Editing an antibody against a putative Se/S carrier domain

The target is a putative Se/S carrier protein-like domain-containing protein from Holophagaceae, and the sequence used here may be a single domain of it. The binder is an antibody Fv, the paired variable domains of a heavy and a light chain.

Target sequence: MLLLATYPSTHAALRAEQRLKAAGFAVDLIPVPRQIRSSCGFCLLVETAGTEGPVRDSGPEGLWTVLDPLPGNPRRRYEPHP

Starting antibody: VH: QVQLQESGPGLVKPSETLSLTCTVSGGSISSSSYSWGWIRQPPGKGLEWIGSIGYGGITFYNPSLKSRVTISVDTSKNQFSLKMNSMTAADTAVYYCARLGGKPGIYSPDGSVAGFAYWGQGTLVTVSS VL: QSALTQPPSVSGAPGQRVAISCTGSSAINANSLLFHWYQQLPRTAPKLLIYGNSKRASGVPDRFSGSQSGTSASLVITGLQPEDEADYFCQSLHGSTFLRVFGTGTKVTVL

Backbone model:
């Protein structure tokens, strides 16, 4: 399952990236999508590998499930993840 | 294709320090997508995770070994290393180096996320006087 | 981080189903655990078989499947083949500490 995680600051996102990658998770640092927030910033795209505990413990402000794009639109879609 | 090769002494005296090196070829040790681990196996017995080192130099160690283990990276030689102090006969084992990690599944999925997908051939270390 | 207990051996005839348990401590929050499985042929390095509880590594046949139940995991091999005769190890990954524990190992014998 692919999650998007937002953080209180760029420093928090970068620290989470380092720690999750060092543990062997597949992580990308990306700009926060406009669908989530119109302000500048960075967030993480994380492959959970069967559990979301690692991502939750990294200190995110919010979690979003990454959904497949709709037909004819290449943009990713996001829905809040409880 | 990435390859990992352990090197170091096959024999260590009791109370001395083991020093092993894993040479990485066919890939870069400084890649932010991967991290690097050490695992050992006493002859005829099971596997034991020793520790790992990854992006940003962050390390994780098996708590039972942490007091005597150090894992480090030498990017100029494309290598990572294991030091283990105060060796005893119980530390006689085959020592493996291995790679963790992968890229997110959106662009180039690696089916090996968070597991050790690539292993060296292993090197036997015997602790004997 | 408790030991993960596996049966020392299991056996089956070709074509049969075998299951390998990997039993952990119930004192740990199961939502914090992730399980992997490794196959080790004689005198070779381990090979990643299952990661993230149930996902097959590249090139692993569909007859291998994994699952998590609480703080325990299970590996199932259906359609048992002679080449499946090997040692099998589970490994837990704790999701907040990132500590790893290998199971005690199971020898699968094909009759």
């Amino acid at each position: 399952m692919l999650l998007l995680a937002t953080y209180p600051s760029t420093h928090a996102a970068l620290r989470a990236e380092q720690r999750l990658k060092a543990a062997g998770f597949a992580v990308d640092l990306i700009p926060v999508p406009r669908q989530i927030r119109s302000s500048c910033g960075f967030c993480l795209l994380v492959e959970t590998a069967g559990t979301e505990g690692p991502v939750r413990d990294s200190g995110p402000e919010g979690l979003w499930t990454v959904l497949d794009p709709l037909p004819g639109n290449p943009r990713r879609r996001y829905e809040p993840h409880p | 294709q990435v390859q990992l090769q352990e090197s170091g002494p096959g024999l260590v005296k009791p109370s001395e320090t083991l020093s092993l090196t894993c040479t990485v070829s066919g890939g870069s040790i400084s890649s932010s997508s991967y991290s690097w681990g050490w695992i050992r196996q006493p002859p005829g017995k099971g596997l034991e995770w020793i520790g790992s080192i990854g992006y940003g130099g962050i390390t994780f160690y098996n708590p039972s070994l942490k007091s005597r283990v150090t894992i480090s990276v030498d990017t100029s030689k494309n290598q990572f290393s294991l030091k283990m102090n105060s060796m005893t006969a119980a530390d006689t084992a085959v020592y493996y180096c291995a790679r963790l990690g992968g890229k997110p599944g959106i662009y180039s999925p690696d089916g090996s996320v968070a597991g050790f997908a690539y292993w060296g051939q292993g090197t036997l270390v015997t602790v004997s006087s | 981080q408790s030991a993960l207990t596996q049966p020392p051996s299991v056996s089956g005839a070709p074509g049969q189903r075998v299951a390998i348990s990997c039993t952990g401590s119930s004192a740990i929050n199961a939502n914090s655990l992730l399980f992997h499985w490794y196959q080790q042929l004689p005198r070779t390095a381990p090979k990643l078989l299952i990661y993230g509880n149930s996902k097959r590594a590249s090139g692993v046949p569909d007859r291998f499947s994994g699952s998590q139940s609480g703080t325990s995991a299970s590996l199932v091999i259906t359609g048992l083949q002679p080449e499946d005769e090997a040692d099998y190890f589970c490994q837990s990954l704790h999701g907040s500490t990132f500590l790893r524990v290998f199971g005690t190992g199971t020898k699968v014998t094909v009759l």

The site centres on the end of a target helix, Q18 to A23, and the loop after it, G24 to A26. Neighbouring strands and a second stretch running from E47 to D57 flank it. Residues are numbered sequentially along each chain, with no antibody numbering scheme.

Each step makes one or more replacements in the running best and is compared with it. Every structure, and every gain, loss or tie, is a computed estimate rather than a measurement.

What does light-chain L93R do? Prediction: affinity is much lower. The leucine, in CDR-L3, rests against the ring of target F25. The arginine variant cannot be placed reliably, so its contacts are unknown, but a long, charged side chain is probably a poor substitute in this hydrophobic contact.

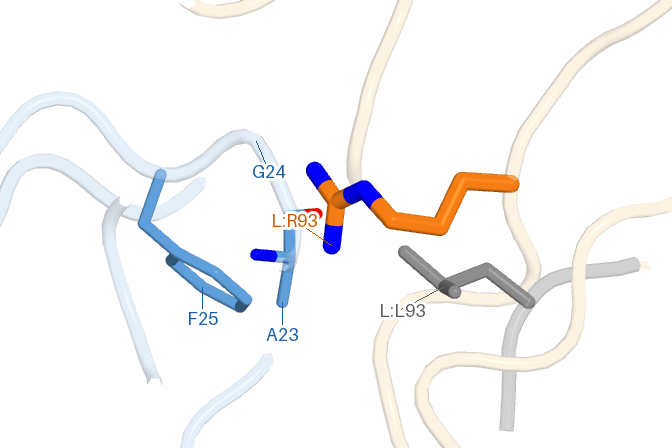
Light-chain L93R near target A23, G24 and F25, with the old side chain gray, the new one orange and the target's residues blue. Each close-up shows one of several predicted models, with close polar atoms joined by dashes; only those that persist from model to model count as bonds in the text.

How does light-chain N31S fare? Prediction: affinity is about the same. The asparagine, in CDR-L1, hydrogen-bonds to target T51 through its backbone, while serine only grazes T51 and G53. That bond seems to contribute little, and the running best keeps its asparagine.

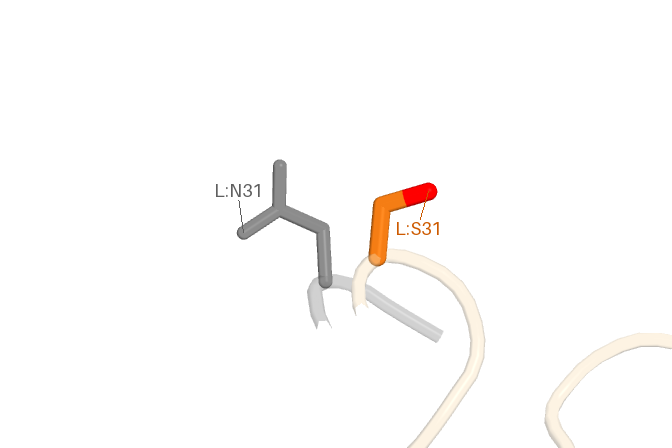
Light-chain N31S, with no target residue close enough to be drawn.

What happens with light-chain G95K? Prediction: affinity is far lower. This CDR-L3 glycine sits just at the edge of contact with target G53, P54 and D57. Lysine might seem a natural partner for the aspartate, but no dependable complex emerges. There may be too little room, or the loop may need glycine's flexibility.

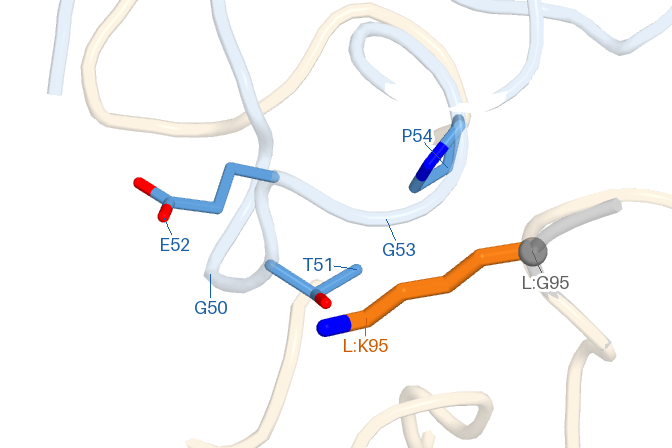
Light-chain G95K overlaid on the earlier design's pose, beside target G50 to P54.

What about heavy-chain L100H with light-chain S96N? Prediction: the pair has much lower affinity. The CDR-H3 leucine lies against target G24. The CDR-L3 serine hydrogen-bonds to target D57 and, through its backbone, to R19. The variant's placement is uncertain. A polar ring replacing leucine could be the trouble, as could a larger group beside D57, and this step cannot separate them.

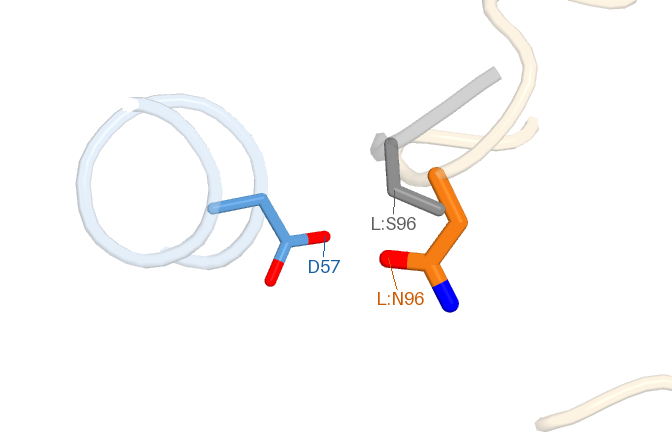
Light-chain S96N overlaid on the earlier design's pose, beside target D57.

Where does light-chain L34K lead? Prediction: to far lower affinity. This CDR-L1 leucine nestles among target F25, A49, G50 and T51, and with lysine the model finds no convincing arrangement. As at light-chain L93, the likely cost is bringing a charge onto the largely nonpolar surface around F25.

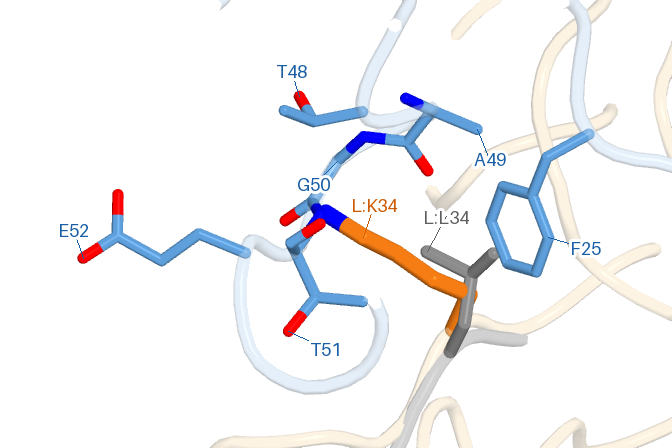
Light-chain L34K overlaid on the earlier design's pose, near target F25 and T48 to E52.

What is the effect of heavy-chain G54T? Prediction: affinity is much lower. The glycine, in CDR-H2, only brushes target A22, and the threonine variant has no trustworthy binding geometry. A branched side chain may crowd the helix or distort the antibody loop. A residue with little contact is not necessarily free to change.

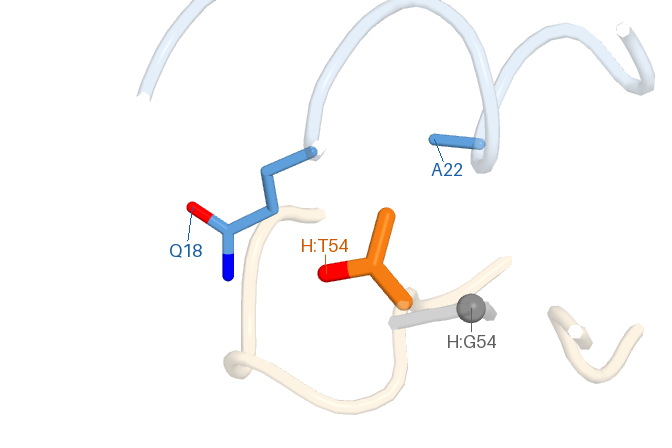
Heavy-chain G54T near target Q18 and A22.

And heavy-chain S35A? Prediction: affinity is much higher, and this becomes the running best. The CDR-H1 serine touches target A22 and hydrogen-bonds to its backbone. Alanine gives up the bond but keeps the nonpolar contact. CDR-H3 also shifts: heavy-chain P104 leaves target A26, V27 and D28, while heavy-chain I106 meets D28.

A methyl group may suit the small, hydrophobic A22 better than a hydroxyl, which must shed water to bind. The loop shift could also contribute, so the contacts alone do not settle the cause.

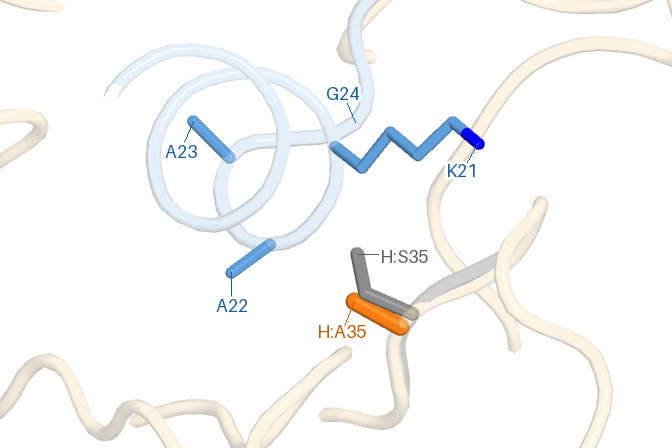
Heavy-chain S35A beside target K21, A22, A23 and G24.

What follows from heavy-chain I58F with light-chain N31R? Prediction: affinity is far lower. In CDR-H2, phenylalanine touches target Q18 and A22, as isoleucine does. Arginine loses the backbone hydrogen bond to target T51 and only skims T51 and G53. Elsewhere, heavy-chain I106 gains target V27, but heavy-chain S32 loses its bond to target K21 and heavy-chain F60 leaves target A23.

Light-chain N31S gives up the T51 bond at no evident cost, so that loss is an unlikely explanation. Added bulk may be unsettling the fit along the helix.

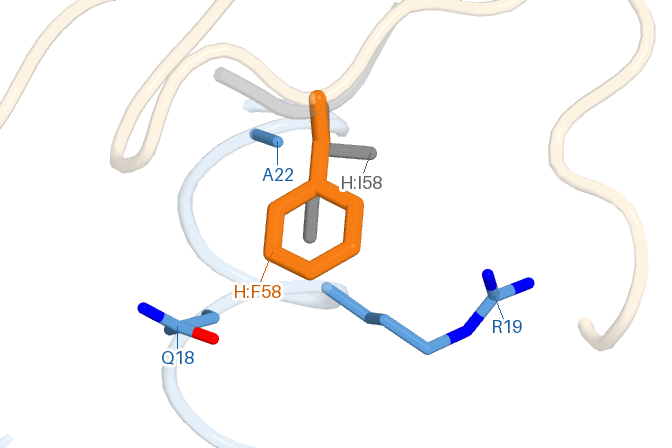
Heavy-chain I58F against target Q18, R19 and A22.

How does heavy-chain G56R turn out? Prediction: affinity is much lower. This CDR-H2 glycine lies just within reach of target Q18. With arginine the antibody adopts a different pose, in which the new side chain makes only faint contact with target E47. The move suggests that the original arrangement cannot accommodate it.

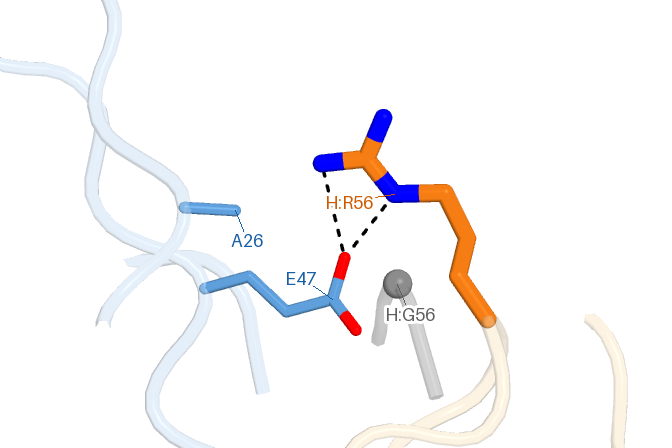
Heavy-chain G56R near target A26 and E47, with the earlier binder overlaid on the variant's pose.

What comes of heavy-chain Y55L/A114M? Prediction: far lower affinity. The CDR-H2 tyrosine covers target E17, Q18 and K21, and leucine retains Q18 and K21. In CDR-H3, the alanine touches target F25 and forms a backbone-to-backbone hydrogen bond with G24. Methionine loses that bond and spreads over G24, F25 and A49, while neighbouring heavy-chain V113 comes away from F25 and A49.

The long methionine may be displacing its neighbour rather than adding useful surface, though either replacement could be responsible.

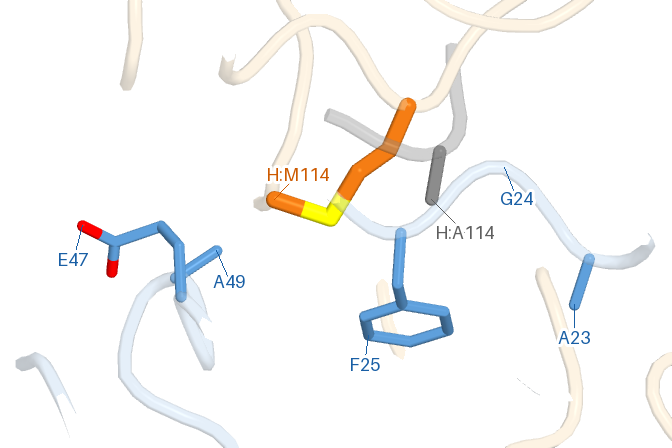
Heavy-chain A114M near target A23, G24, F25, E47 and A49.

What does heavy-chain I58F do alone? Prediction: affinity is lower. The ring keeps isoleucine's contacts with target Q18 and A22 and adds R19, but heavy-chain V113 loses target F25. Perhaps the larger side chain nudges the antibody out of its fit elsewhere. The drop is smaller than with light-chain N31R included, which suggests that the arginine adds a cost in that pairing.

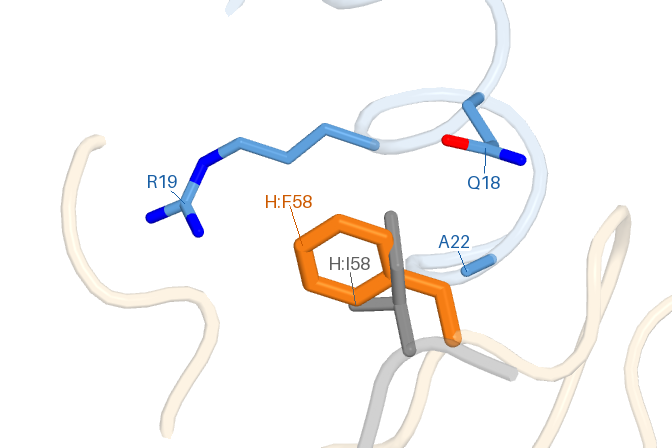
Heavy-chain I58F beside target Q18, R19 and A22.

How about heavy-chain F60Y/L100A? Prediction: the variant has lower affinity. In CDR-H2, tyrosine keeps phenylalanine's contacts with target A22 and A23 and adds a hydrogen bond to the R19 backbone. The leucine lightly touches target A22, A23 and G24, whereas alanine grazes only G24.

CDR-H3 rearranges too. Heavy-chain G101 gains a backbone bond to target G24 and heavy-chain P104 returns to target A26 and V27, but heavy-chain I106 loses target L2, D28 and L45. The new bonds may not repay the lost hydrophobic contact, though neither replacement is tested alone.

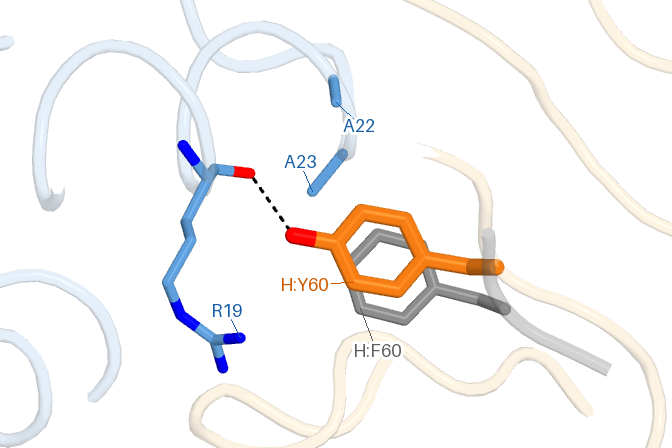
Heavy-chain F60Y near target R19, A22 and A23.

What is the outcome of heavy-chain A114R? Prediction: affinity is much lower. The alanine sits against target F25, with its backbone bonded to G24, and the arginine variant yields no reliable pose. Together with the methionine result, this hints that a long side chain does not fit here, and burying a charge would add to the cost.

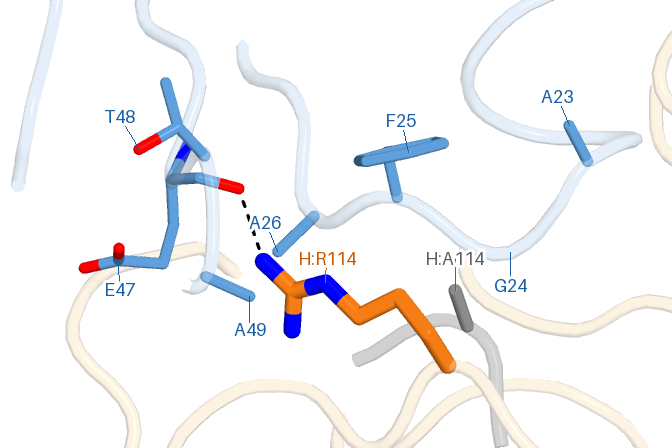
Heavy-chain A114R near target A23 to A26 and E47 to A49.

What happens with heavy-chain Y55P/A114T? Prediction: affinity is higher, and both replacements join S35A in the running best. Proline gives up tyrosine's contacts with target E17 and Q18, keeps K21 and adds A22. Threonine loses the backbone bond to target G24 but lies against both G24 and F25.

Elsewhere in the heavy chain, I106 gains target V27, Y107 gains target L2 and S112 gains target F25. Meanwhile, heavy-chain S32 loses a hydrogen bond to target K21, heavy-chain F60 leaves target A23 and heavy-chain V113 leaves target F25.

Proline may steady CDR-H2, and threonine may be compact enough to fit where methionine and arginine seem not to. The credit belongs to the pair. Since threonine and methionine both lose the G24 bond, that loss alone cannot explain their different outcomes.

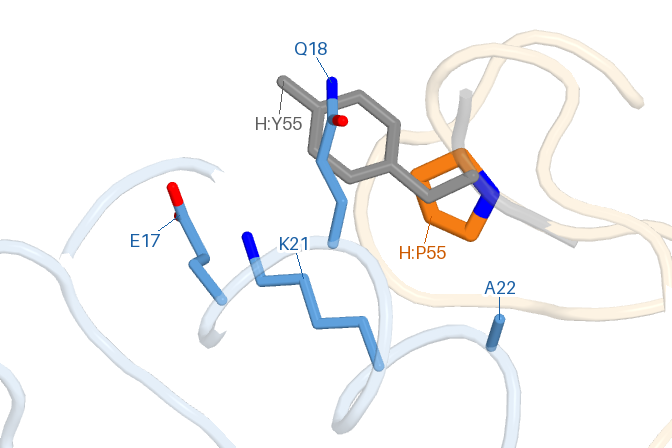
Heavy-chain Y55P beside target E17, Q18, K21 and A22.

How does heavy-chain G56R fare next to the new proline? Prediction: affinity is again far lower. The glycine still only brushes target Q18, and this time the variant cannot be positioned with confidence. Seeing a large loss in both backgrounds points to a need for little bulk, or for a backbone shape that glycine allows.

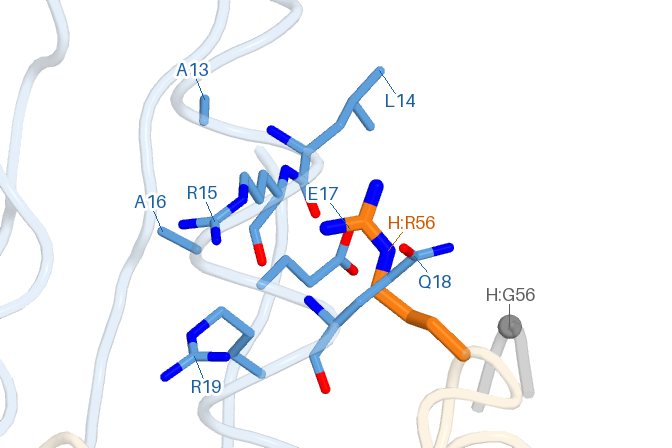
Heavy-chain G56R overlaid on the earlier design's pose, beside target A13 to R19.

What does heavy-chain S112L bring? Prediction: much lower affinity. This CDR-H3 serine touches target F25 and A49, and hydrogen-bonds to the A26 backbone and to both the backbone and side chain of E47. Leucine keeps only a simple contact with E47. Heavy-chain T114 also loses target G24, although light-chain L93 regains target F25. The small hydroxyl side chain appears to anchor a polar network that leucine cannot join.

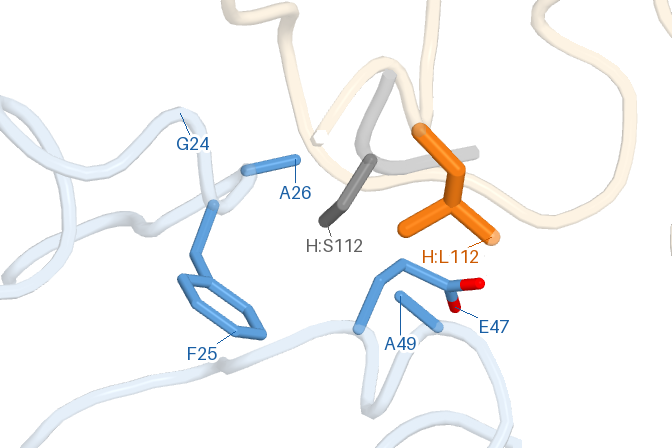
Heavy-chain S112L near target G24, F25, A26, E47 and A49.

What about heavy-chain G56R with light-chain R100S? Prediction: affinity is far lower. The glycine next to target Q18 is replaced again, along with the CDR-L3 arginine that hydrogen-bonds to the backbone of target A23. The modelled complex is too uncertain to read. Heavy-chain G56R causes a large drop by itself, so this says little about the light-chain replacement.

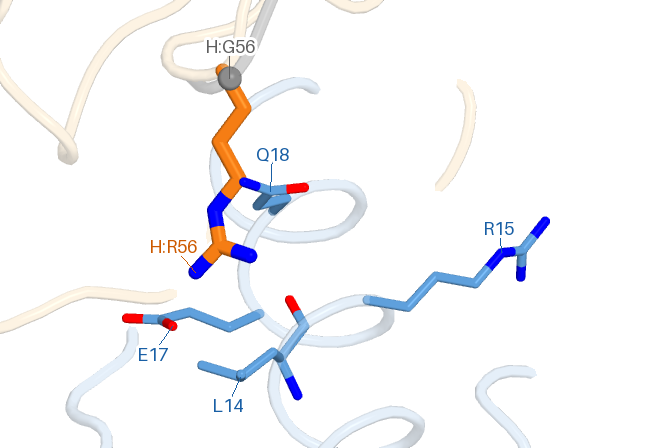
Heavy-chain G56R overlaid on the earlier design's pose, near target L14, R15, E17 and Q18.

How does heavy-chain G56Y/S112F turn out? Prediction: affinity is much lower. Aromatic rings replace the glycine beside target Q18 and the serine bonded to target A26 and E47, and no credible pose results. Either could be at fault. The outcome fits both positions needing small residues, and phenylalanine, like leucine, lacks serine's hydroxyl.

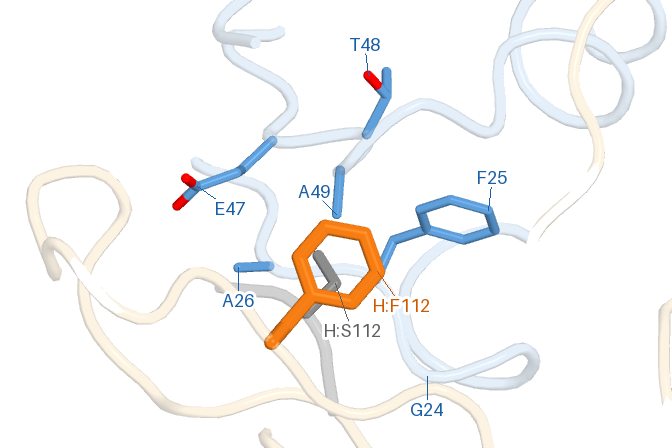
Heavy-chain S112F near target G24 to A26 and E47 to A49.

The overall best design carries heavy-chain S35A/Y55P/A114T and an unchanged light chain. Its predicted affinity is much higher than that of the starting antibody, and its interface is modelled with moderate confidence.

Final antibody: VH: QVQLQESGPGLVKPSETLSLTCTVSGGSISSSSYAWGWIRQPPGKGLEWIGSIGPGGITFYNPSLKSRVTISVDTSKNQFSLKMNSMTAADTAVYYCARLGGKPGIYSPDGSVTGFAYWGQGTLVTVSS VL: QSALTQPPSVSGAPGQRVAISCTGSSAINANSLLFHWYQQLPRTAPKLLIYGNSKRASGVPDRFSGSQSGTSASLVITGLQPEDEADYFCQSLHGSTFLRVFGTGTKVTVL

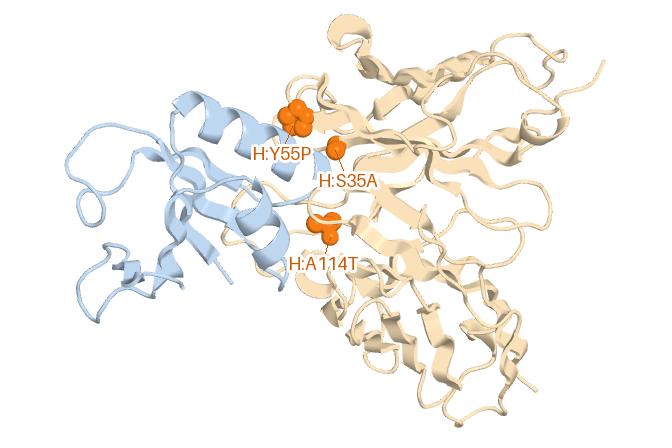
The whole final complex, with the target pale blue, the antibody pale orange and the side chains that differ from the start shown as orange spheres.

So what does this target want? Along its helix, around K21 and A22, the predictions favor compact, nonpolar partners: alanine at heavy-chain 35, isoleucine over phenylalanine at heavy-chain 58, and proline at heavy-chain 55 when paired with threonine at heavy-chain 114. Around target F25, they favor that short threonine and the leucines at light-chain 34 and 93. Beside target A26 and E47, they favor a small hydrogen-bonding residue, the serine at heavy-chain 112.

Other contacts carry the modelled interface without being tested singly. Heavy-chain I106 and Y107 cover the strand surface around target L2, with Y107 also bonding to target R76. Heavy-chain F60 and L100 and light-chain F98 lie against the helix, while light-chain S96 and R100 hydrogen-bond to target R19 and A23.

The predictions argue against long or charged side chains near target F25, large hydrophobic ones at heavy-chain 112, and added bulk in place of the glycines at heavy-chain 54 and 56 and light-chain 95. Throughout, they favor a close fit of modestly sized side chains over simply reaching for more contacts.